Client: My target is acyl carrier protein from Betaproteobacteria: MDILTVIRDFLHDRLEIDPATIQPETTLAELQIDSLMLVELIFECEDKFHVTFERDTPAPKNIGELVVIVEEFIAESKKTEQT

My starting antibody Fv, numbered sequentially along each chain, is: VH: EVHLVESGGALVKPGGSLKLSCAASGFTISNYHMSWVRQTPDKRLEWVATIYKGGRSPYYPDSVKGQFTISRDNAKNTLYLQMSSLKSEDTAMYYCSIMSGDEDGYWGQGTSVTVSS VL: DVLMTQTPLSLPVSLGDQASISCKSSQSVLTSFWNNLLEWYLQKPGQSPKLLVYKASLLKSGVPDRFSGSGSGTDFTLKISRVEAEDLGTYYCFQILRSRYAFGGGTKLEIK

Consultant: Every structure and outcome here is a computed prediction, not a laboratory measurement.

Client: Would ordering VH Y52F give me a better predicted binder?

Consultant: No, an equivalent one. In CDR-H2, VH Y52 lies against target R14, L36 and M37. Phenylalanine keeps R14 and M37, so the hydroxyl seems dispensable at this stage. The starting sequence remains the working design.

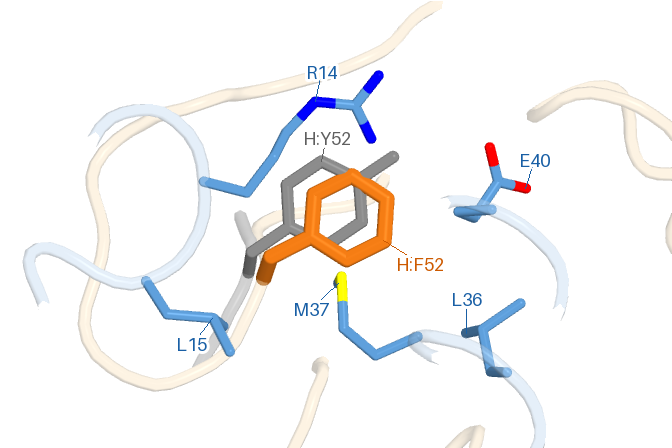
VH Y52F is shown with the old side chain gray, the new one orange, and target residues including R14, L36 and M37 blue. The close-ups each come from a single predicted structure, whose polar contacts are dashed; the description keeps to bonds found in a majority of the models.

Client: Is VH Y52V expected to be affinity-enhancing or affinity-reducing?

Consultant: Expected to be reducing. Valine only grazes target R14, M37 and E40, and VH R56 loses its salt bridge to target E16. Since phenylalanine is tolerated, the ring's reach probably matters.

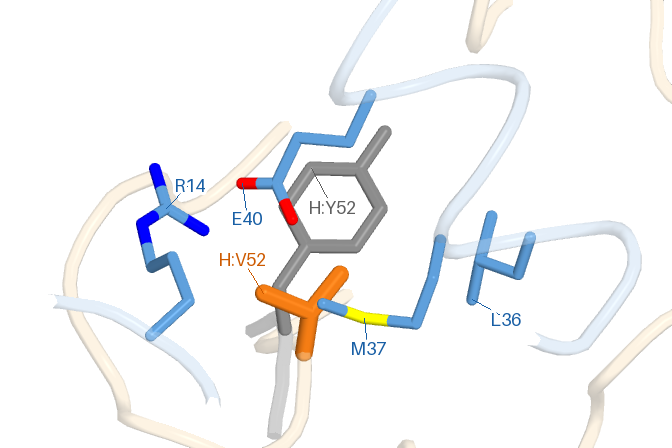
VH Y52V is shown near target R14, L36, M37 and E40.

Client: So if I introduce VL S32P, L37F and L97Y, does predicted binding go down?

Consultant: No, it goes up a lot. In CDR-L1, proline trades serine's hydrogen bond to target D56 for contact with target I42 and F43. VL F37 adds target S35 to leucine's L36 and V39, while VL Y97, in CDR-L3, stays against target F43. Fuller coverage of this hydrophobic helix may explain the gain, though no replacement earns individual credit. All three enter the working design.

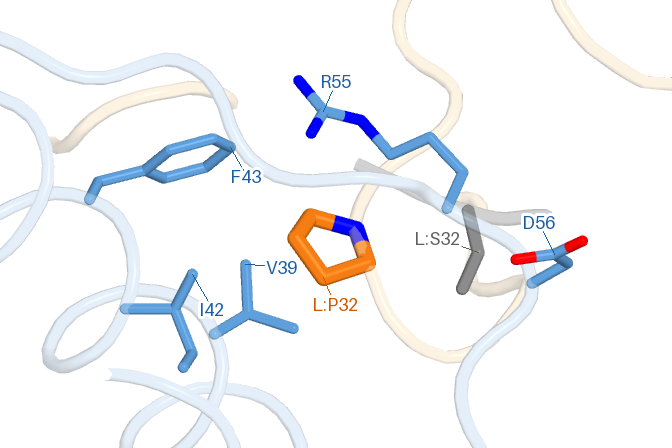
VL S32P is shown near target I42, F43 and D56.

Client: Tighter or looser binding after VH Y52F with VL F33I and Y97L?

Consultant: Much looser, by prediction. The VL F33 ring spans target L38, I42 and the T57 to P60 loop, whereas isoleucine reaches only I42 and A59. VH F52 cannot make the hydrogen bond tyrosine now gives target R14, and VL L97 still meets target F43. I suspect the lost ring, but this trial cannot isolate it.

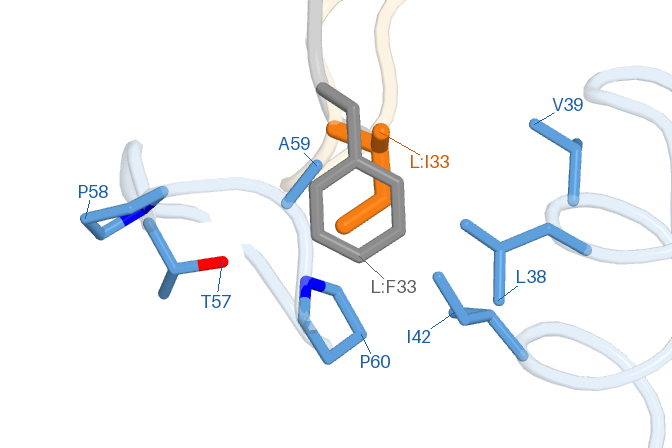
VL F33I is shown near target L38, I42 and T57 to P60.

Client: Does the VH K53R variant bind less well than the working design?

Consultant: No, it is predicted to bind just as well. Arginine keeps lysine's contact with target L15 and adds hydrogen bonds to the backbone of target L31 and Q32. These bring no evident benefit, so lysine stays.

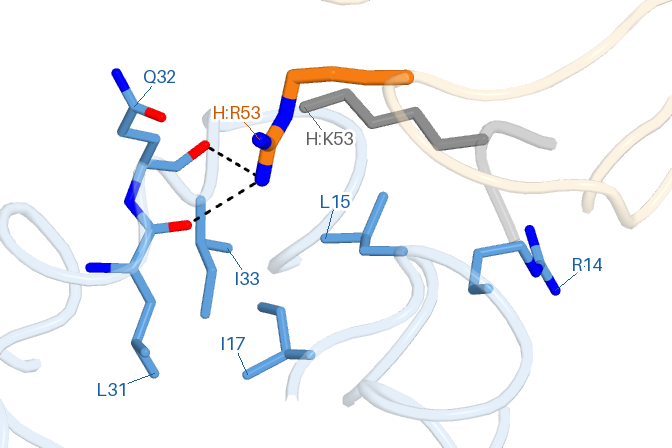
VH K53R is shown near target L15, L31 and Q32.

Client: How would you classify VL L30V: enhancing, reducing or neutral?

Consultant: Neutral, as modelled. Neither side chain makes lasting contact with the target from this CDR-L1 position. Some VH hydrogen bonds rearrange, to no net effect, and leucine stays.

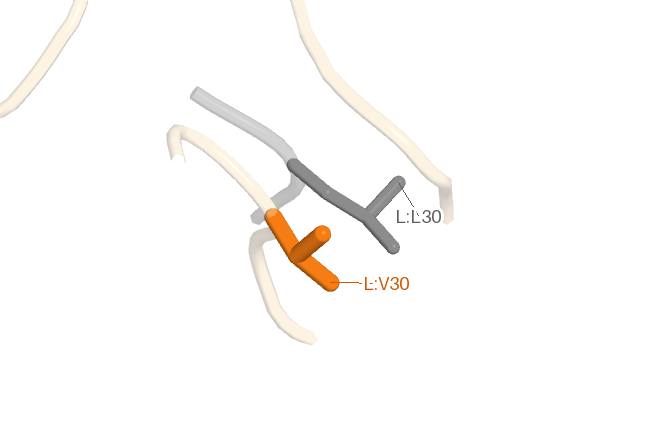
VL L30V is shown with no target residue close enough to draw.

Client: Would ordering VH G54H and S100L with VL K55S give me a better binder?

Consultant: No, a worse one is predicted. VH H54 exchanges glycine's backbone hydrogen bond with target R14 for a bond to target Q32. VL S55, in CDR-L2, loses lysine's hydrogen bond to target S35, perhaps because it is too short. VH position 100, in CDR-H3, stays marginal. Either lost bond could contribute.

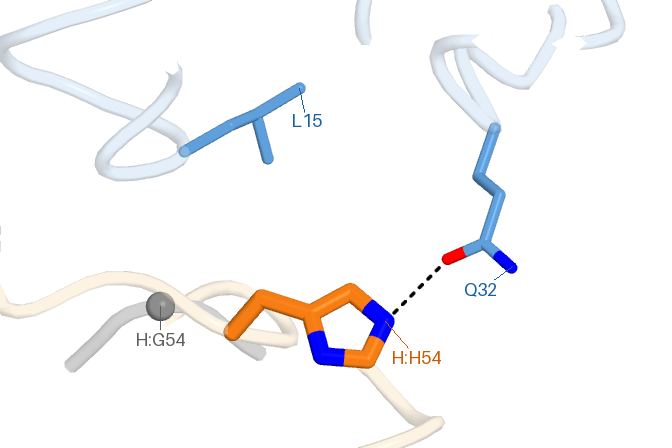
VH G54H is shown near target L15 and Q32.

Client: Are VH G54V with VL K55Y and R98L expected to enhance or reduce affinity?

Consultant: Expected to reduce it sharply, and the binding pose moves. VH V54 meets target L15 and Q32 but loses the backbone bond to R14, and VL Y55 only brushes target S35. VL L98 keeps arginine's contact with target F43 but cannot form its salt bridge to E46. Added hydrophobic contact apparently fails to replace these polar links.

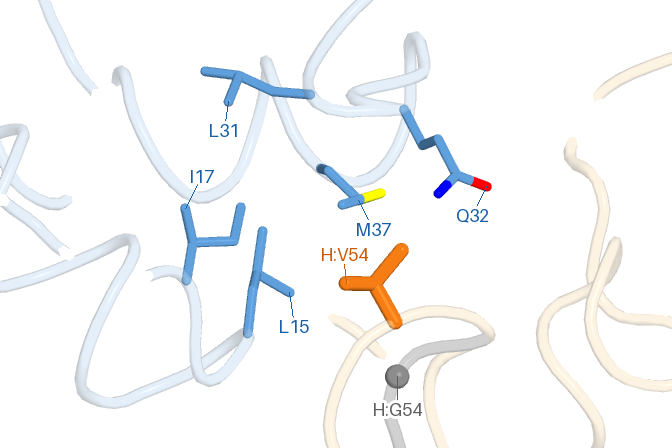
VH G54V is shown near target L15 and Q32.

Client: If I introduce VL T31D, does binding go down?

Consultant: Yes, it is predicted to drop. Threonine rests against target V39 and F43, and aspartate keeps only V39. A charge is probably unwelcome beside these nonpolar side chains.

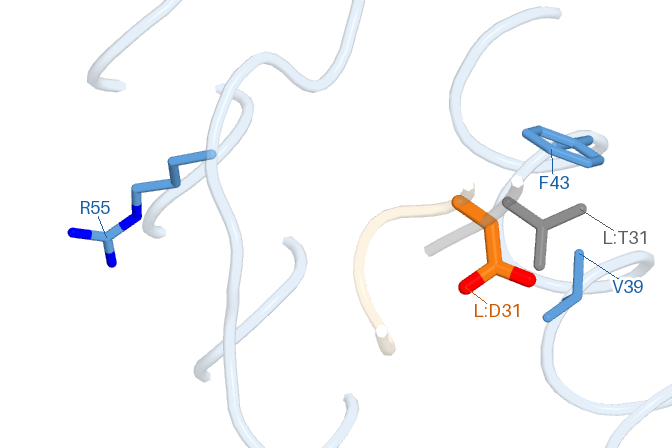
VL T31D is shown near target V39 and F43.

Client: Tighter or looser after VH Y52W with VL T31Y and F37W?

Consultant: Much looser in the prediction. VH W52 adds contact with target L36 and E40 but lacks tyrosine's hydrogen bond to R14, and VH Y59 loses target R14 too. VL Y31 keeps target F43 but not V39, while VL W37 retains phenylalanine's partners. Together, the bigger rings may crowd the interface.

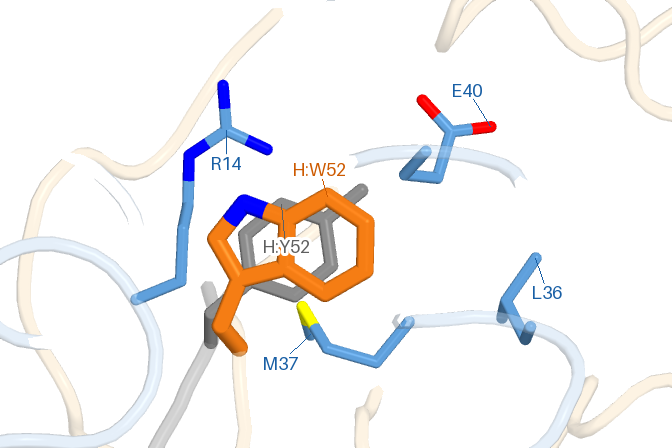
VH Y52W is shown near target R14, L36, M37 and E40.

Client: Does a variant with VH G55T and R56Y plus VL F37L bind less well than the working design?

Consultant: Yes, less well, as computed. VH T55 reaches target R14 and L15, where glycine only skims D13, but VH Y56 gives up arginine's contacts with target H12 and D13. VL L37 loses target S35, and VH Y52 parts from target R14. The blame could lie with either chain.

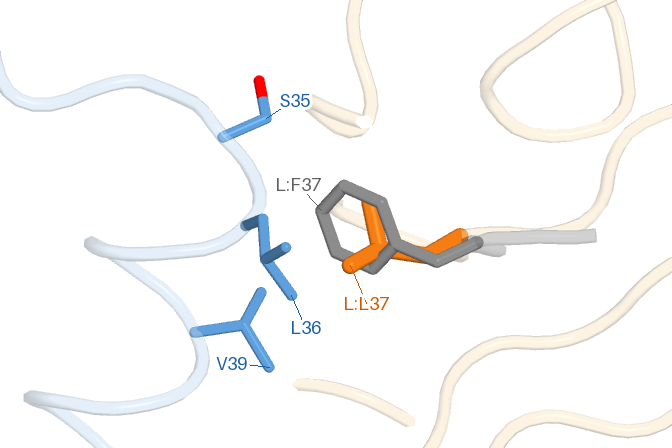
VL F37L is shown near target S35, L36 and V39.

Client: Would you class VL T31F as enhancing, reducing or neutral?

Consultant: Predicted to be affinity-reducing. Phenylalanine touches target V39 and F43 just as threonine does, so the local contacts don't explain it, though VH Y52 loses its bond to target R14. Taken with aspartate, this suggests the site prefers something small and uncharged.

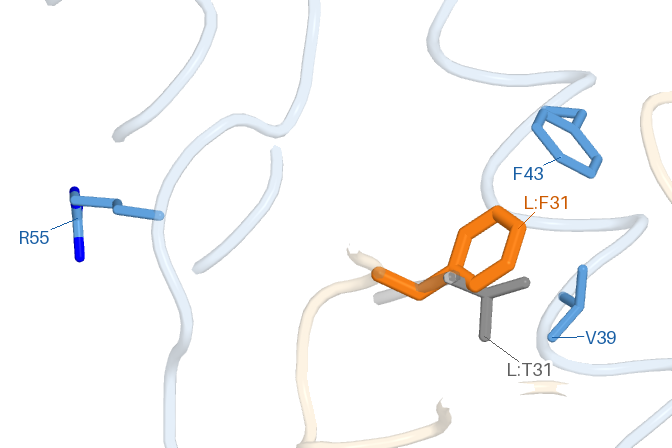
VL T31F is shown near target V39 and F43.

Client: Would ordering VH Y52H and G55F with VL F33Y get me a better binder?

Consultant: No, the prediction is a worse one. VH H52 leaves target R14 and M37 for L36, while VH F55 settles against target R14 and L15. VL Y33 keeps target T57 to A59 and gains a backbone bond to target R55, but loses L38, I42 and P60. Its hydroxyl may suit that nonpolar site poorly, though the VH replacements could be responsible.

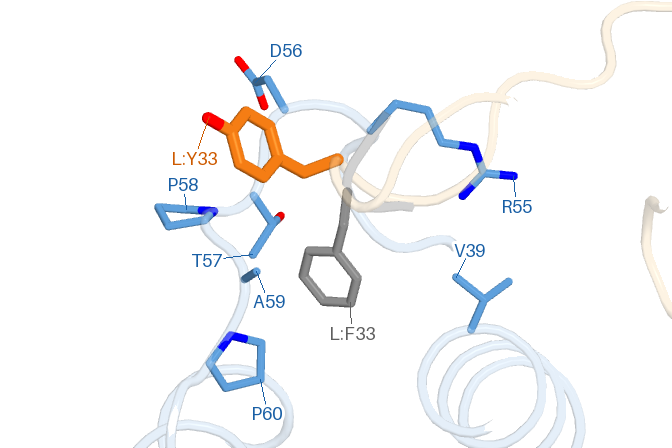
VL F33Y is shown near target R55 and T57 to P60.

Client: What is expected of VH S57E with VL F33S and I96R, enhancing or reducing?

Consultant: Expected to be strongly reducing. VH E57 loses serine's hydrogen bond to target D13, a fellow acid. VL S33 swaps the ring's broad hydrophobic contact for hydrogen bonds to target D56. VL R96 keeps isoleucine's contact with target L36 and pairs with E40, but brings positive charge close to target R14. Each could plausibly hurt.

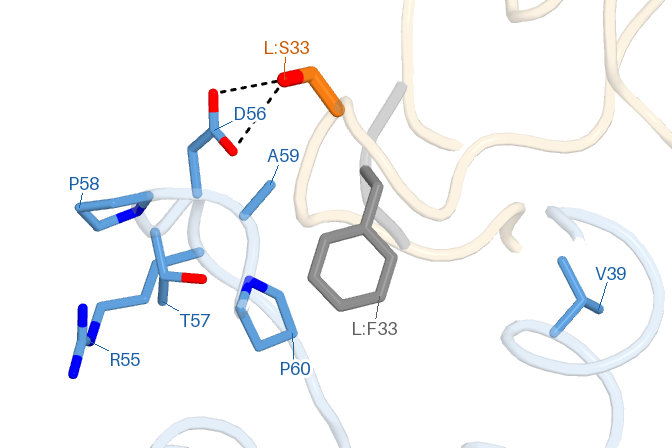
VL F33S is shown near target D56 and T57 to P60.

Client: So if I introduce VH K53I with VL P32S and S99T, does binding go down?

Consultant: Yes, the modelled drop is large. VH I53 still meets target L15, but VL S32 abandons proline's contacts with target I42 and F43. VL T99 touches target E40 without serine's hydrogen bonds to R14 and E40. VL T31 and Y97 also lose target F43, which points toward the VL replacements without separating them.

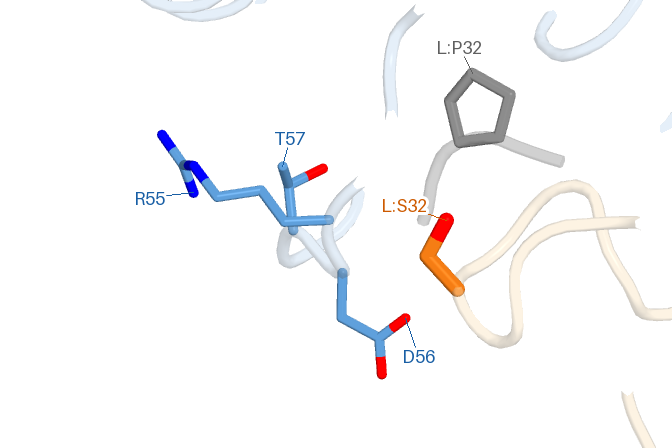
VL P32S is shown near target R55, D56 and T57.

Client: Tighter or looser binding after VL W34H?

Consultant: Tighter, by prediction. Both CDR-L1 rings lie against target D56, so the contacts offer no clear reason. A smaller, more polar ring may be a better neighbor for that acid. Histidine joins the working design.

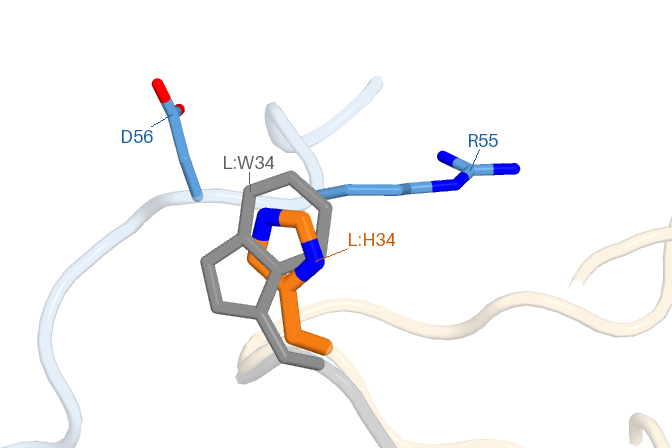
VL W34H is shown near target R55 and D56.

Client: Does a variant with VH K53L and S100L plus VL N35Q bind less well than the working design?

Consultant: No, it is predicted to do just as well. VH L53 keeps target L15 and adds a backbone bond to R14, suggesting that lysine's charge is not essential. VH position 100 still only grazes target L36, and VL Q35 loses asparagine's faint contact with target S35 and V39. None is carried forward.

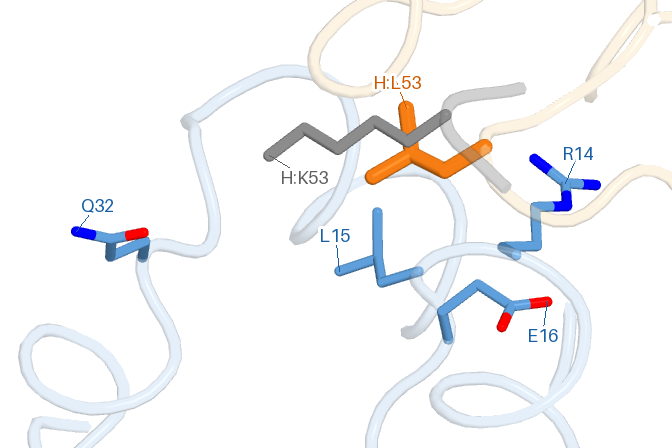
VH K53L is shown near target R14 and L15.

Client: How would you classify VH K53N with VL N35Y and R98G?

Consultant: Strongly affinity-reducing, as predicted. VH N53 retains target L15, and VL Y35 sits more firmly against target S35 and V39. However, VL G98 loses the salt bridge to target E46 and most contact with F43, while VH Y59 loses target R14. Removing that arginine is a plausible cause, though it is never tested alone.

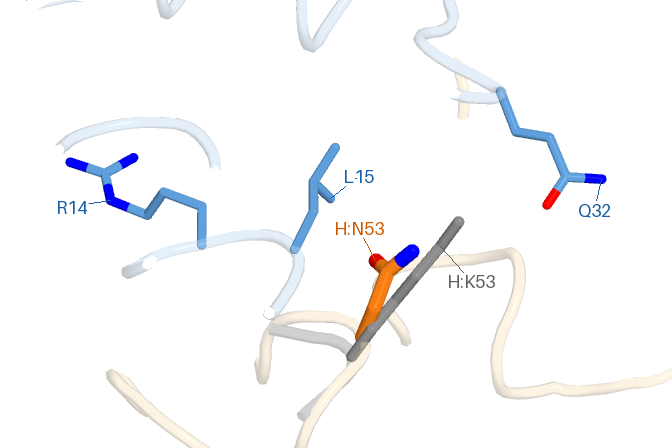
VH K53N is shown near target R14, L15 and Q32.

Client: Which design comes out best overall?

Consultant: The one with VL S32P, W34H, L37F and L97Y, which has a confidently modelled interface and is predicted to bind far better than the start. Its sequence is: VH: EVHLVESGGALVKPGGSLKLSCAASGFTISNYHMSWVRQTPDKRLEWVATIYKGGRSPYYPDSVKGQFTISRDNAKNTLYLQMSSLKSEDTAMYYCSIMSGDEDGYWGQGTSVTVSS VL: DVLMTQTPLSLPVSLGDQASISCKSSQSVLTPFHNNFLEWYLQKPGQSPKLLVYKASLLKSGVPDRFSGSGSGTDFTLKISRVEAEDLGTYYCFQIYRSRYAFGGGTKLEIK

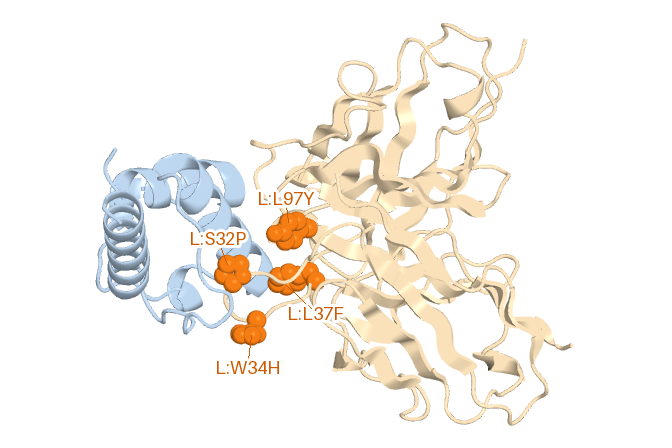
The final complex is shown with the target pale blue, the binder pale orange and the replaced side chains as orange spheres.

Client: What does this target want from a binder?

Consultant: The predictions favor nonpolar coverage of the target helix from L36 to F43, using VL P32, F37, I96 and Y97, with VL F33 reaching into the T57 to P60 loop. They prefer small, uncharged threonine at VL position 31, and histidine over tryptophan at VL position 34, beside target D56.

Around that patch, they favor polar partners: VH Y52 and Y59 for target R14, VL S99 for target R14 and E40, VH S57 for target D13, VL K55 for target S35, and VL R98 for target E46. VL position 30 and VH position 53 tolerate some variation.

They argue against shrinking VH Y52 to valine and against putting an acid or a bulky ring at VL position 31. Replacing VL F33, VL R98 or the glycines at VH positions 54 and 55 also looks risky, although that evidence comes only from combined replacements.